The target is the peptidase S24/S26A/S26B/S26C domain-containing protein from Paramagnetospirillum marisnigri.

Target sequence: MRGSLPVYGVAACHNGHSGFEMNTGEVVDRVTCPPALAAVKGAYGLYAVDDSMEPRYFHGELLYVNPAKPAQAGSFVVIQFRPEHEGGAIRAIVKRLVKRTPTKLTVEQYNPPGTFDVDADEVMSVHRIMNGDELF

Starting nanobody, numbered sequentially along the chain: QVKLEESGGGLVQAGGSLRLSCAASGRTFSILSMGWFRQTPGKERELVAAIKFVDGRTHYADSVKGRFTISRDNAKSTVYLQMNSLKPEDTAVYYCAADVRGETKMYWGPGTQVTVSS

Folding the sequences together gives this model.
Amino acid sequence: MRGSLPVYGVAACHNGHSGFEMNTGEVVDRVTCPPALAAVKGAYGLYAVDDSMEPRYFHGELLYVNPAKPAQAGSFVVIQFRPEHEGGAIRAIVKRLVKRTPTKLTVEQYNPPGTFDVDADEVMSVHRIMNGDELF
Amino acid sequence: QVKLEESGGGLVQAGGSLRLSCAASGRTFSILSMGWFRQTPGKERELVAAIKFVDGRTHYADSVKGRFTISRDNAKSTVYLQMNSLKPEDTAVYYCAADVRGETKMYWGPGTQVTVSS
């Protein structure tokens, strides 16, 4: 029987930065680990913080994240940014990855609809969000 | 290759009601969710209501909670927006949108005008 999946704490970004802050030292919930994540080191959950990805991800929806699975064009991802300041929280966003080059990531949101470029030098990690079909 | 077709827009007096419909055709079994957005001139489209197909969960913008209801025909990929207690600030073009598995962008309908007079 597989153990529980940790759900990490999130908060609105300080000082008006976009996205949210993750704290992997704060487990705010534990849920049954889906079969697809049972052997994945570092798999985790997040509750969606805002409505920018609606109607794909609703505010408060549990997202299942696989940090080991490669993200490709079209994947939904958690992008973690390199810290700007001392502290335990990592700034992150949830977006659809449109394309990735050595210098930038183009990402999409649905509310309001739009695409944005993210400087690749600012990105610490890109973690794949798993679809329901992939999980169970 | 999903097509969306809105209907039900028009002119209505404040306090009145309208029901918008959005019929999806094509690869409709791949639709994950549908929603309604609205846009007034000079502003960005904003989400009004959305429904997730897998579990029926809904979301509403704060400005329409308690007045608007999104629903889905269980047997079809058709969603409805019941708009009650309409206000002049609800005047906008209303767009149906669908999130489709495997697509790199959301599908949009051509939009339908809703005009609420004082």
């Amino acid at each position: 029987m597989r153990g529980s999946l940790p759900v990490y704490g999130v908060a609105a970004c300080h000082n008006g930065h976009s996205g949210f802050e993750m704290n992997t030292g704060e487990v705010v919930d534990r849920v049954t680990c889906p079969p697809a994540l049972a052997a994945v080191k570092g798999a985790y959950g997040l509750y969606a913080v805002d409505d920018s990805m609606e109607p794909r991800y609703f505010h408060g929806e549990l997202l299942y994240v696989n940090p080991a699975k490669p993200a490709q064009a079209g994947s939904f991802v958690v992008i973690q940014f390199r810290p700007e300041h001392e502290g335990g929280a990592i700034r992150a966003i949830v977006k659809r990855l449109v394309k990735r080059t050595p210098t930038k990531l183009t990402v999409e949101q649905y509310n309001p609809p739009g695409t944005f470029d993210v400087d690749a030098d600012e990105v610490m990690s890109v973690h794949r969000i798993m679809n329901g079909d992939e999980l169970f | 290759q999903v097509k969306l077709e809105e209907s039900g827009g028009g002119l209505v007096q404040a306090g009145g009601s309208l029901r918008l419909s959005c019929a999806a055709s094509g690869r409709t079994f791949s639709i994950l969710s549908m929603g309604w957005f609205r846009q007034t001139p000079g502003k960005e489209r904003e989400l009004v209501a959305a429904i997730k197909f897998v579990d029926g969960r809904t979301h509403y913008a704060d400005s329409v909670k308690g007045r608007f209801t999104i629903s889905r025909d269980n047997a079809k990929s058709t969603v409805y927006l019941q708009m009650n207690s309409l206000k002049p600030e609800d005047t906008a073009v209303y767009y149906c949108a669908a999130d489709v598995r495997g697509e790199t962008k959301m599908y949009w309908g051509p939009g339908t005008q809703v005009t609420v007079s004082s």

All structures and outcomes here come from computational prediction, and none was measured in the laboratory.

## Mutant 1: S33F

S33F, in CDR1, was predicted to boost binding greatly over the starting design. The serine had touched the target's P55 and hydrogen-bonded to its backbone. Phenylalanine gave up that bond but lay against the target's P55, R56 and Y110, and this broader nonpolar contact probably drove the gain.

The whole nanobody also shifted. Its L32 reached the target's F76, and its D99 gained a salt bridge to the target's R96 and a hydrogen bond to Y110. Binder residues F37, A50 and D99 lost contact with the target's P55, F58 and R56, respectively. S33F was carried forward.

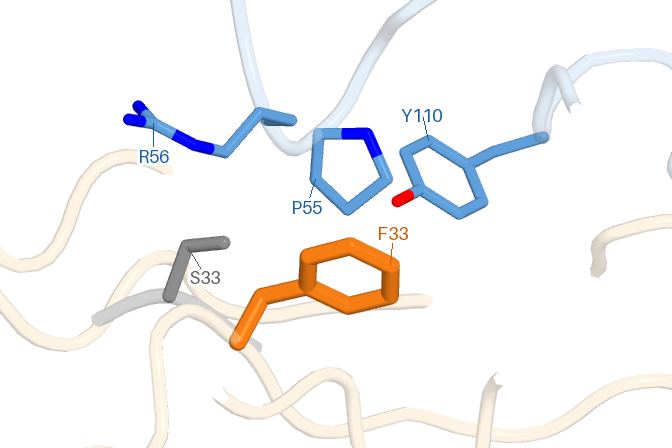
S33F near the target's P55, R56 and Y110, with the old side chain in gray, the new one in orange and target residues in blue. Dashes in these pictures mark polar contacts in a single prediction; some don't hold up in repeat predictions, and the text doesn't count them.

## Mutant 2: K52R

K52R, in CDR2, gave a better predicted binder than the best design so far. Like lysine, arginine hydrogen-bonded to the backbone of the target's R56, rested against F58 and formed a salt bridge with E61. However, the lysine's positive charge had sat close to that of the target's R56, and arginine avoided this close approach. Relief of that repulsion may explain the improvement. K52R was retained.

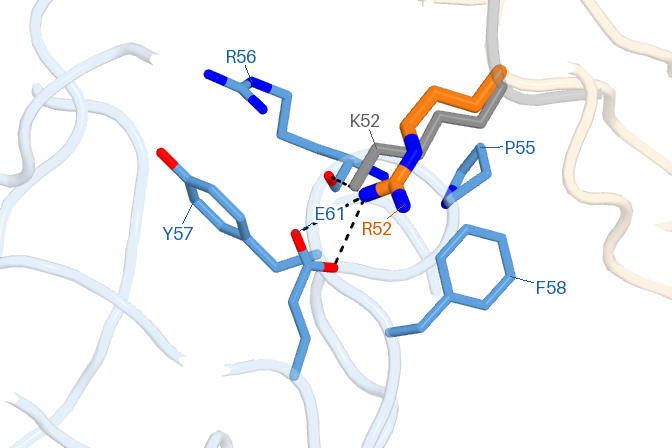
K52R with the target's R56, F58 and E61.

## Mutant 3: L32V/R52E

L32V/R52E was expected to hurt binding severely. In the best design so far, the binder's L32 touched the target's R56 and F76, while its R52 paired with the target's E61. The mutant could not be placed reliably on the target. Glutamate would face a like charge at E61, and valine has less reach than leucine, but the effects of the two mutations could not be separated.

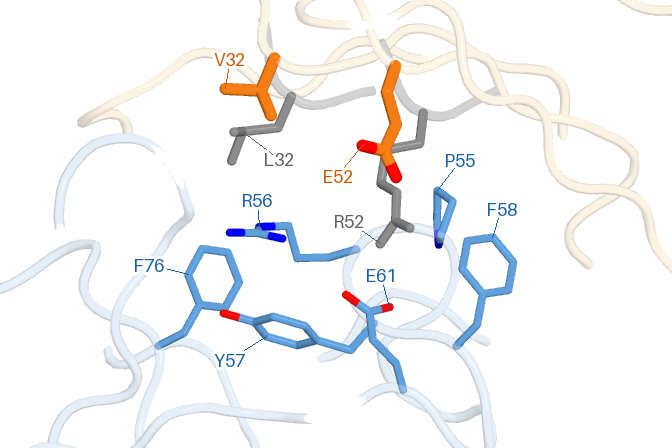
L32V/R52E with the target's R56, F58, E61 and F76.

## Mutant 4: R52S

R52S alone was predicted to diminish binding sharply. Serine only grazed the target's P55, and the arginine's contacts with the target's R56, F58 and E61 disappeared. The binder's R57 took up a salt bridge with the target's E61, evidently without making up the loss. Position 52 seemed to need length as well as positive charge.

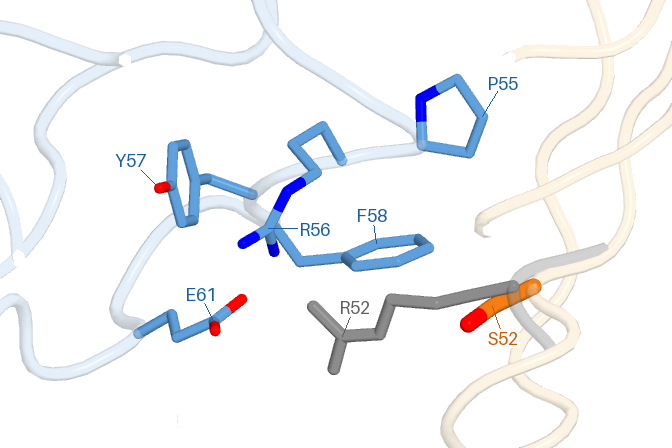
R52S with the target's P55, R56, F58 and E61.

## Mutant 5: R57P

R57P, also in CDR2, was a poorer predicted binder than the best design so far. Both arginine and proline leaned against the target's F58, so the contacts did not explain the decline. Proline restricts the backbone and lacks an amide hydrogen, which may have suited this loop poorly.

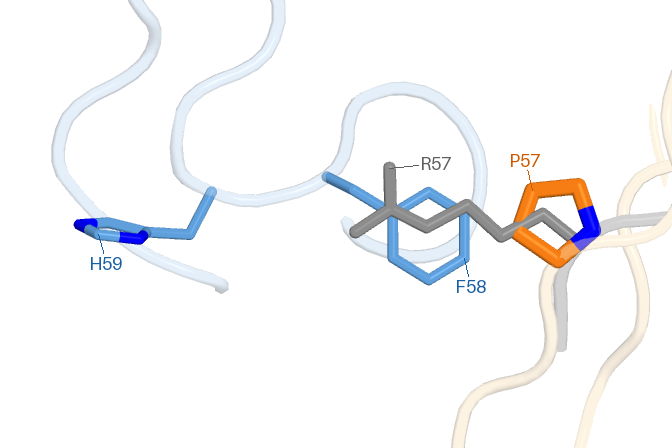
R57P beside the target's F58 and H59.

## Mutant 6: A50S

Adding a hydroxyl to CDR2 through A50S was expected to hurt binding badly. Serine touched the target's P55 as alanine had, but the binder's L47 lost contact with the target's N111, and its H59 no longer nestled against the target's E54. A polar group beside the nonpolar proline ring may have been costly to bury and unsettled its neighbors.

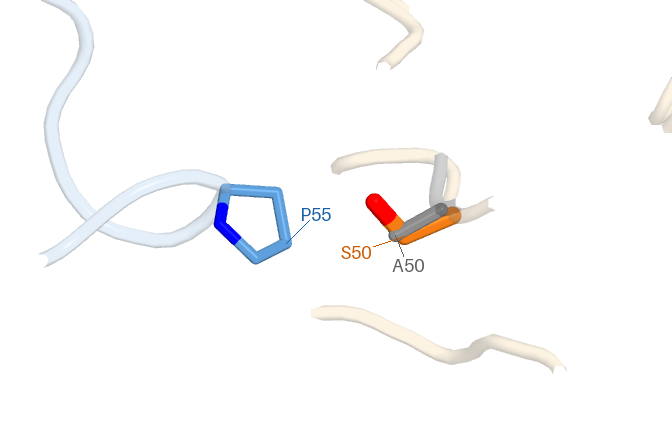
A50S next to the target's P55.

## Mutant 7: R52H

R52H made a far poorer predicted binder. Arginine had engaged the target's R56 backbone, F58 and E61, whereas the histidine mutant yielded no dependable model of the complex. Histidine is shorter and mostly uncharged at neutral pH, so it probably could not take over these interactions.

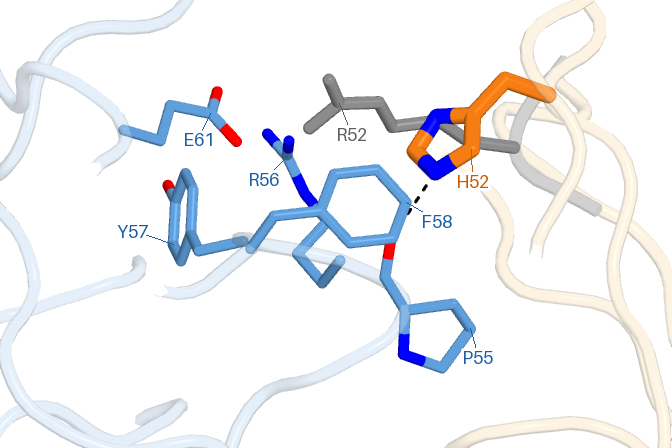
R52H with the target's R56, F58 and E61.

## Mutant 8: H59L/E103T

H59L/E103T, spanning CDR2 and CDR3, was predicted to diminish binding substantially. Leucine kept the histidine's contacts with the target's E54 and F58 and added P55, but could not preserve the hydrogen bond to E54. Threonine retained the glutamate's backbone hydrogen bond to the target's R96, and the binder's V100 gained one to the same residue. Leaving E54 without its polar partner was a plausible cause, although neither mutation was tried alone.

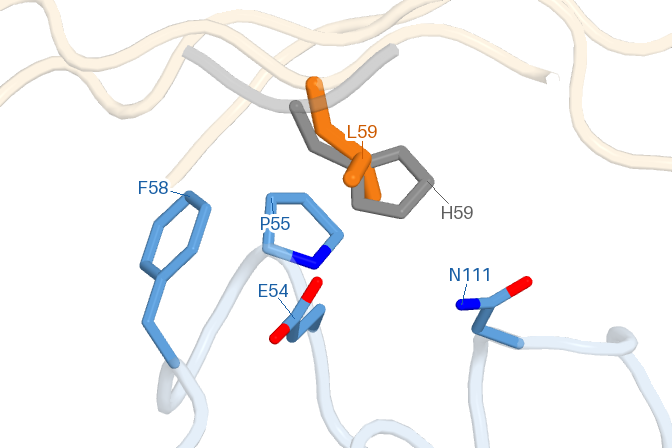
H59L with the target's E54, P55, F58 and N111.

## Mutant 9: M106Y

With M106Y in CDR3, the nanobody became a much poorer predicted binder. Methionine had rested on the target's Y110. Tyrosine touched both Y110 and E108 of the target, but the binder's framework residue L47 lost contact with the target's N111. The longer, polar-tipped ring may have fitted only at the expense of the surrounding interface.

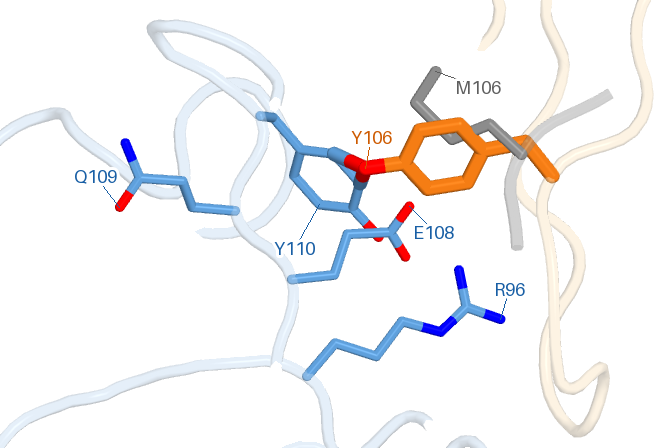
M106Y near the target's E108 and Y110.

## Mutant 10: L32W

L32W, in CDR1, left predicted binding essentially unchanged. Tryptophan preserved the leucine's contacts with the target's R56 and F76 and extended to N131. There appeared to be room for a large ring here but no advantage to it, and leucine stayed.

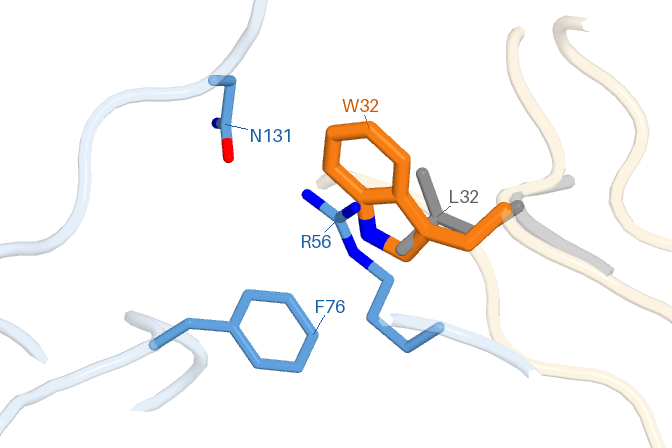
L32W with the target's R56, F76 and N131.

## Mutant 11: F33Y

F33Y was expected to hurt binding greatly. Phenylalanine had fitted against the target's P55, R56 and Y110, but with tyrosine no convincing bound arrangement emerged. Since the side chains differ only by a hydroxyl, the site probably lacked either the space or a hydrogen-bonding partner for that group.

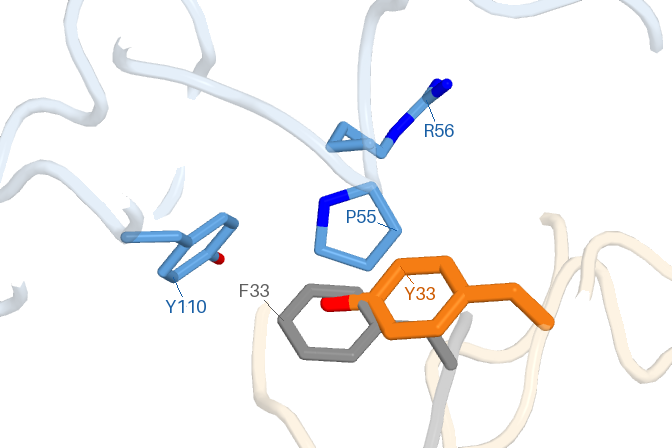
F33Y with the target's P55, R56 and Y110.

## Mutant 12: R57H/D99N

R57H/D99N, in CDR2 and CDR3, was about as good a predicted binder as the best design so far. Histidine maintained the arginine's contact with the target's F58. Asparagine, like aspartate, touched and hydrogen-bonded to the target's Y110. Removing the charge ended both a salt bridge with the target's R96 and an unfavorable approach to its E108, while the binder's V100 gained a backbone hydrogen bond to R96. These effects may have canceled, and neither mutation was kept.

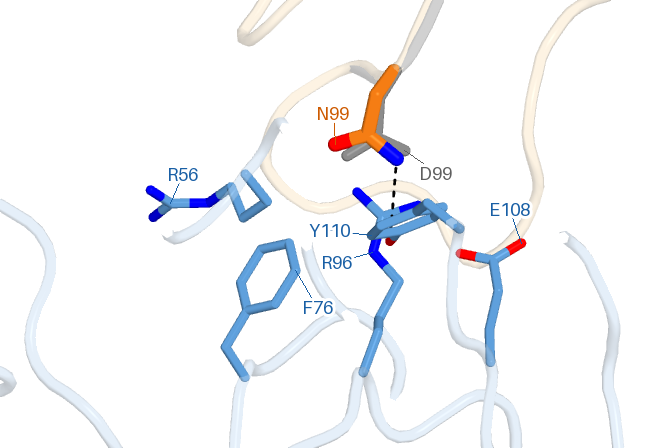
D99N with the target's R96, E108 and Y110.

## Mutant 13: D99A/E103S

D99A/E103S, both in CDR3, was predicted to boost binding. Alanine made only glancing contact with the target's R96 and Y110, giving up the aspartate's salt bridge and hydrogen bond but also its repulsion from the target's E108. Serine kept the backbone hydrogen bond from position 103 to the target's R96, and the binder's V100 added another.

Smaller, neutral side chains may have let the loop settle more comfortably. The V100 bond was unlikely to be the whole explanation, since it had also appeared in mutants that brought no improvement. Neither mutation could be credited alone, and both were carried forward.

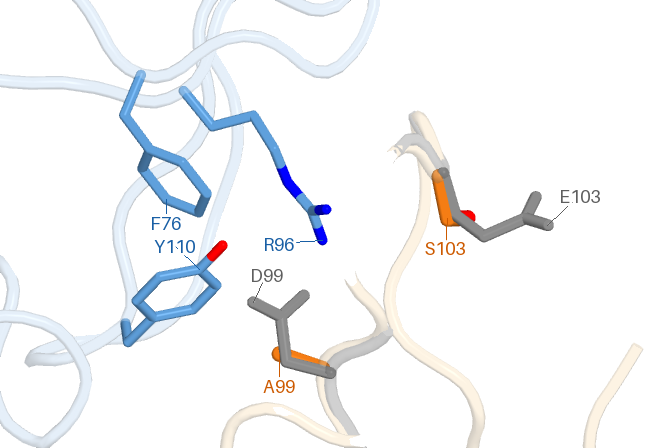
D99A/E103S with the target's F76, R96 and Y110.

## Mutant 14: R57Y

R57Y was a far poorer predicted binder than the best design so far. Arginine had lain against the target's F58, and the tyrosine mutant found no reliable position on the target. Histidine had been tolerated here alongside D99N, so the larger ring may have been the difficulty, though no contacts were available to show this.

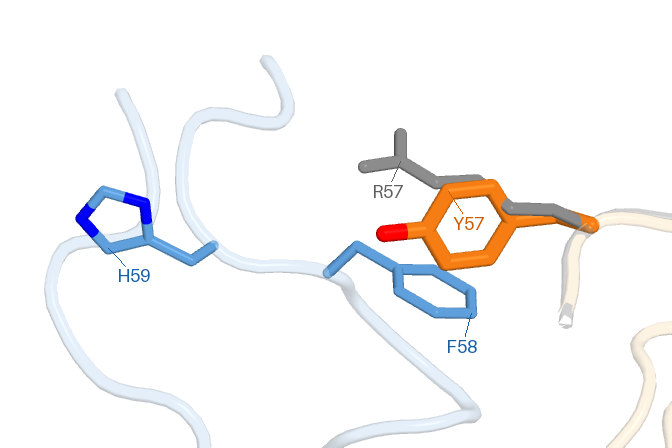
R57Y laid onto the earlier design's pose, beside the target's F58 and H59.

## Mutant 15: K105R

K105R, in CDR3, was expected neither to help nor to hurt. Lysine and arginine each merely brushed the target's R96 and E108. Exchanging positive side chains at such a lightly engaged position apparently mattered little, and lysine remained.

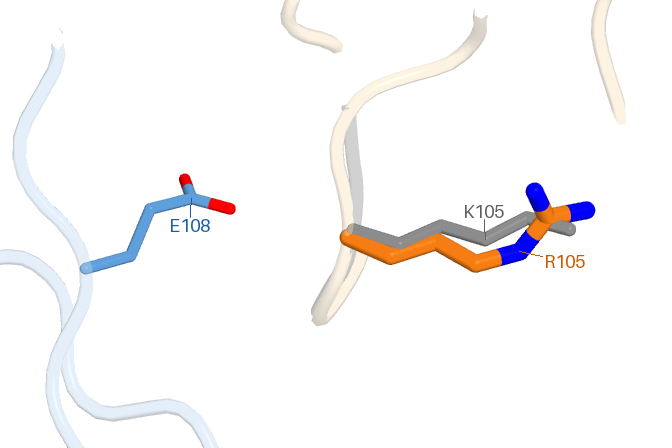
K105R near the target's E108.

## Mutant 16: M106F

M106F made no appreciable difference to predicted binding and was not adopted. Phenylalanine sat against the target's Y110 as methionine had, and the binder's framework residue W108 gained contact with the target's P113. An aromatic ring was therefore tolerated. This suggested that the hydroxyl had been the problem in M106Y, although that mutant predated D99A/E103S.

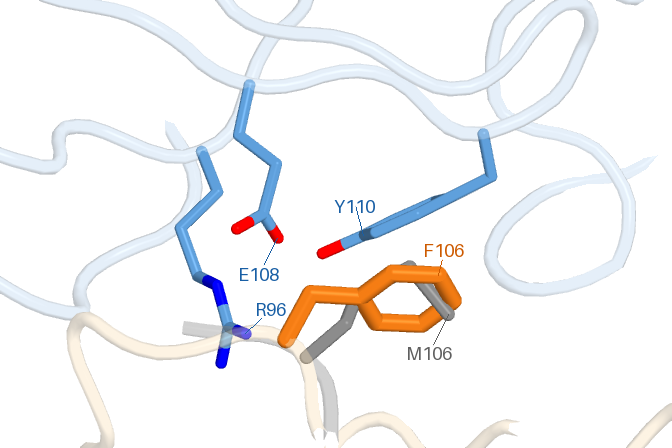
M106F with the target's R96, E108 and Y110.

## Mutant 17: M106R

M106R was predicted to diminish binding drastically. Methionine's nonpolar contact with the target's Y110 was replaced by a complex too uncertain to interpret. A charged group may have been hard to bury there, particularly near the target's positive R96. Taken with the tyrosine and phenylalanine mutants, this pointed to a preference for nonpolar side chains.

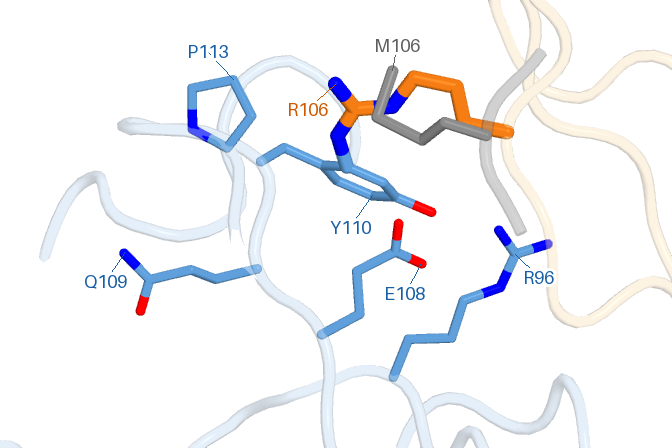
M106R near the target's R96, E108 and Y110.

## The resulting design

The best design overall was S33F/K52R/D99A/E103S, a far better predicted binder than the starting nanobody, with a confidently modeled interface.

Final sequence: QVKLEESGGGLVQAGGSLRLSCAASGRTFSILFMGWFRQTPGKERELVAAIRFVDGRTHYADSVKGRFTISRDNAKSTVYLQMNSLKPEDTAVYYCAAAVRGSTKMYWGPGTQVTVSS

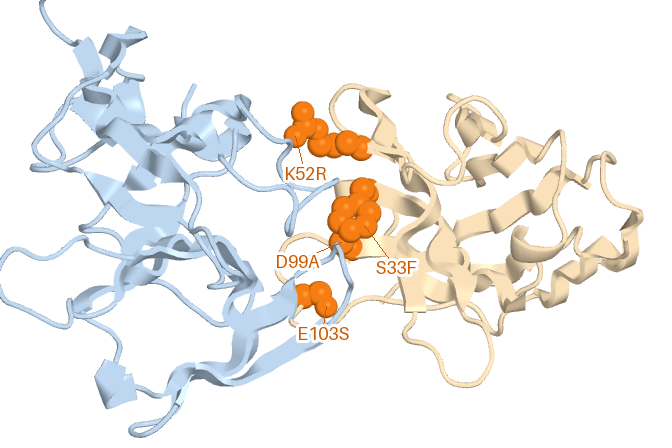
The whole final complex, with the target in pale blue, the binder in pale orange and the side chains that differ from the start as orange spheres.

## What the predictions favored

The predictions favored phenylalanine at binder position 33, against the target's P55, R56 and Y110, and arginine at binder position 52, reaching the target's R56 backbone, F58 and E61. Around these, they supported alanine at binder position 50 beside the target's P55, leucine or tryptophan at 32 against the target's F76, and methionine or phenylalanine at 106 against the target's Y110. The binder's R57 and H59 were worth keeping beside the target's F58, though the case for H59 and its hydrogen bond to the target's E54 rested on a double mutant.

In CDR3, the small, neutral pair A99 and S103 was preferred, with the backbone of binder residues 100 and 103 engaging the target's R96. The final model also placed the binder's R101 in a salt bridge with the target's D133, its T104 against the target's A73 and V98, and its framework F37 and L47 against the target's P113 and N111, respectively. None of these four binder residues was varied.

The predictions argued against tyrosine at binder positions 33, 57 and 106, serine at 50, proline at 57, arginine at 106, and shorter side chains lacking positive charge at 52. Above all, they favored keeping the nonpolar contacts around the target's P55 and Y110 free of added polar groups, while meeting its E61 with a long, positively charged side chain.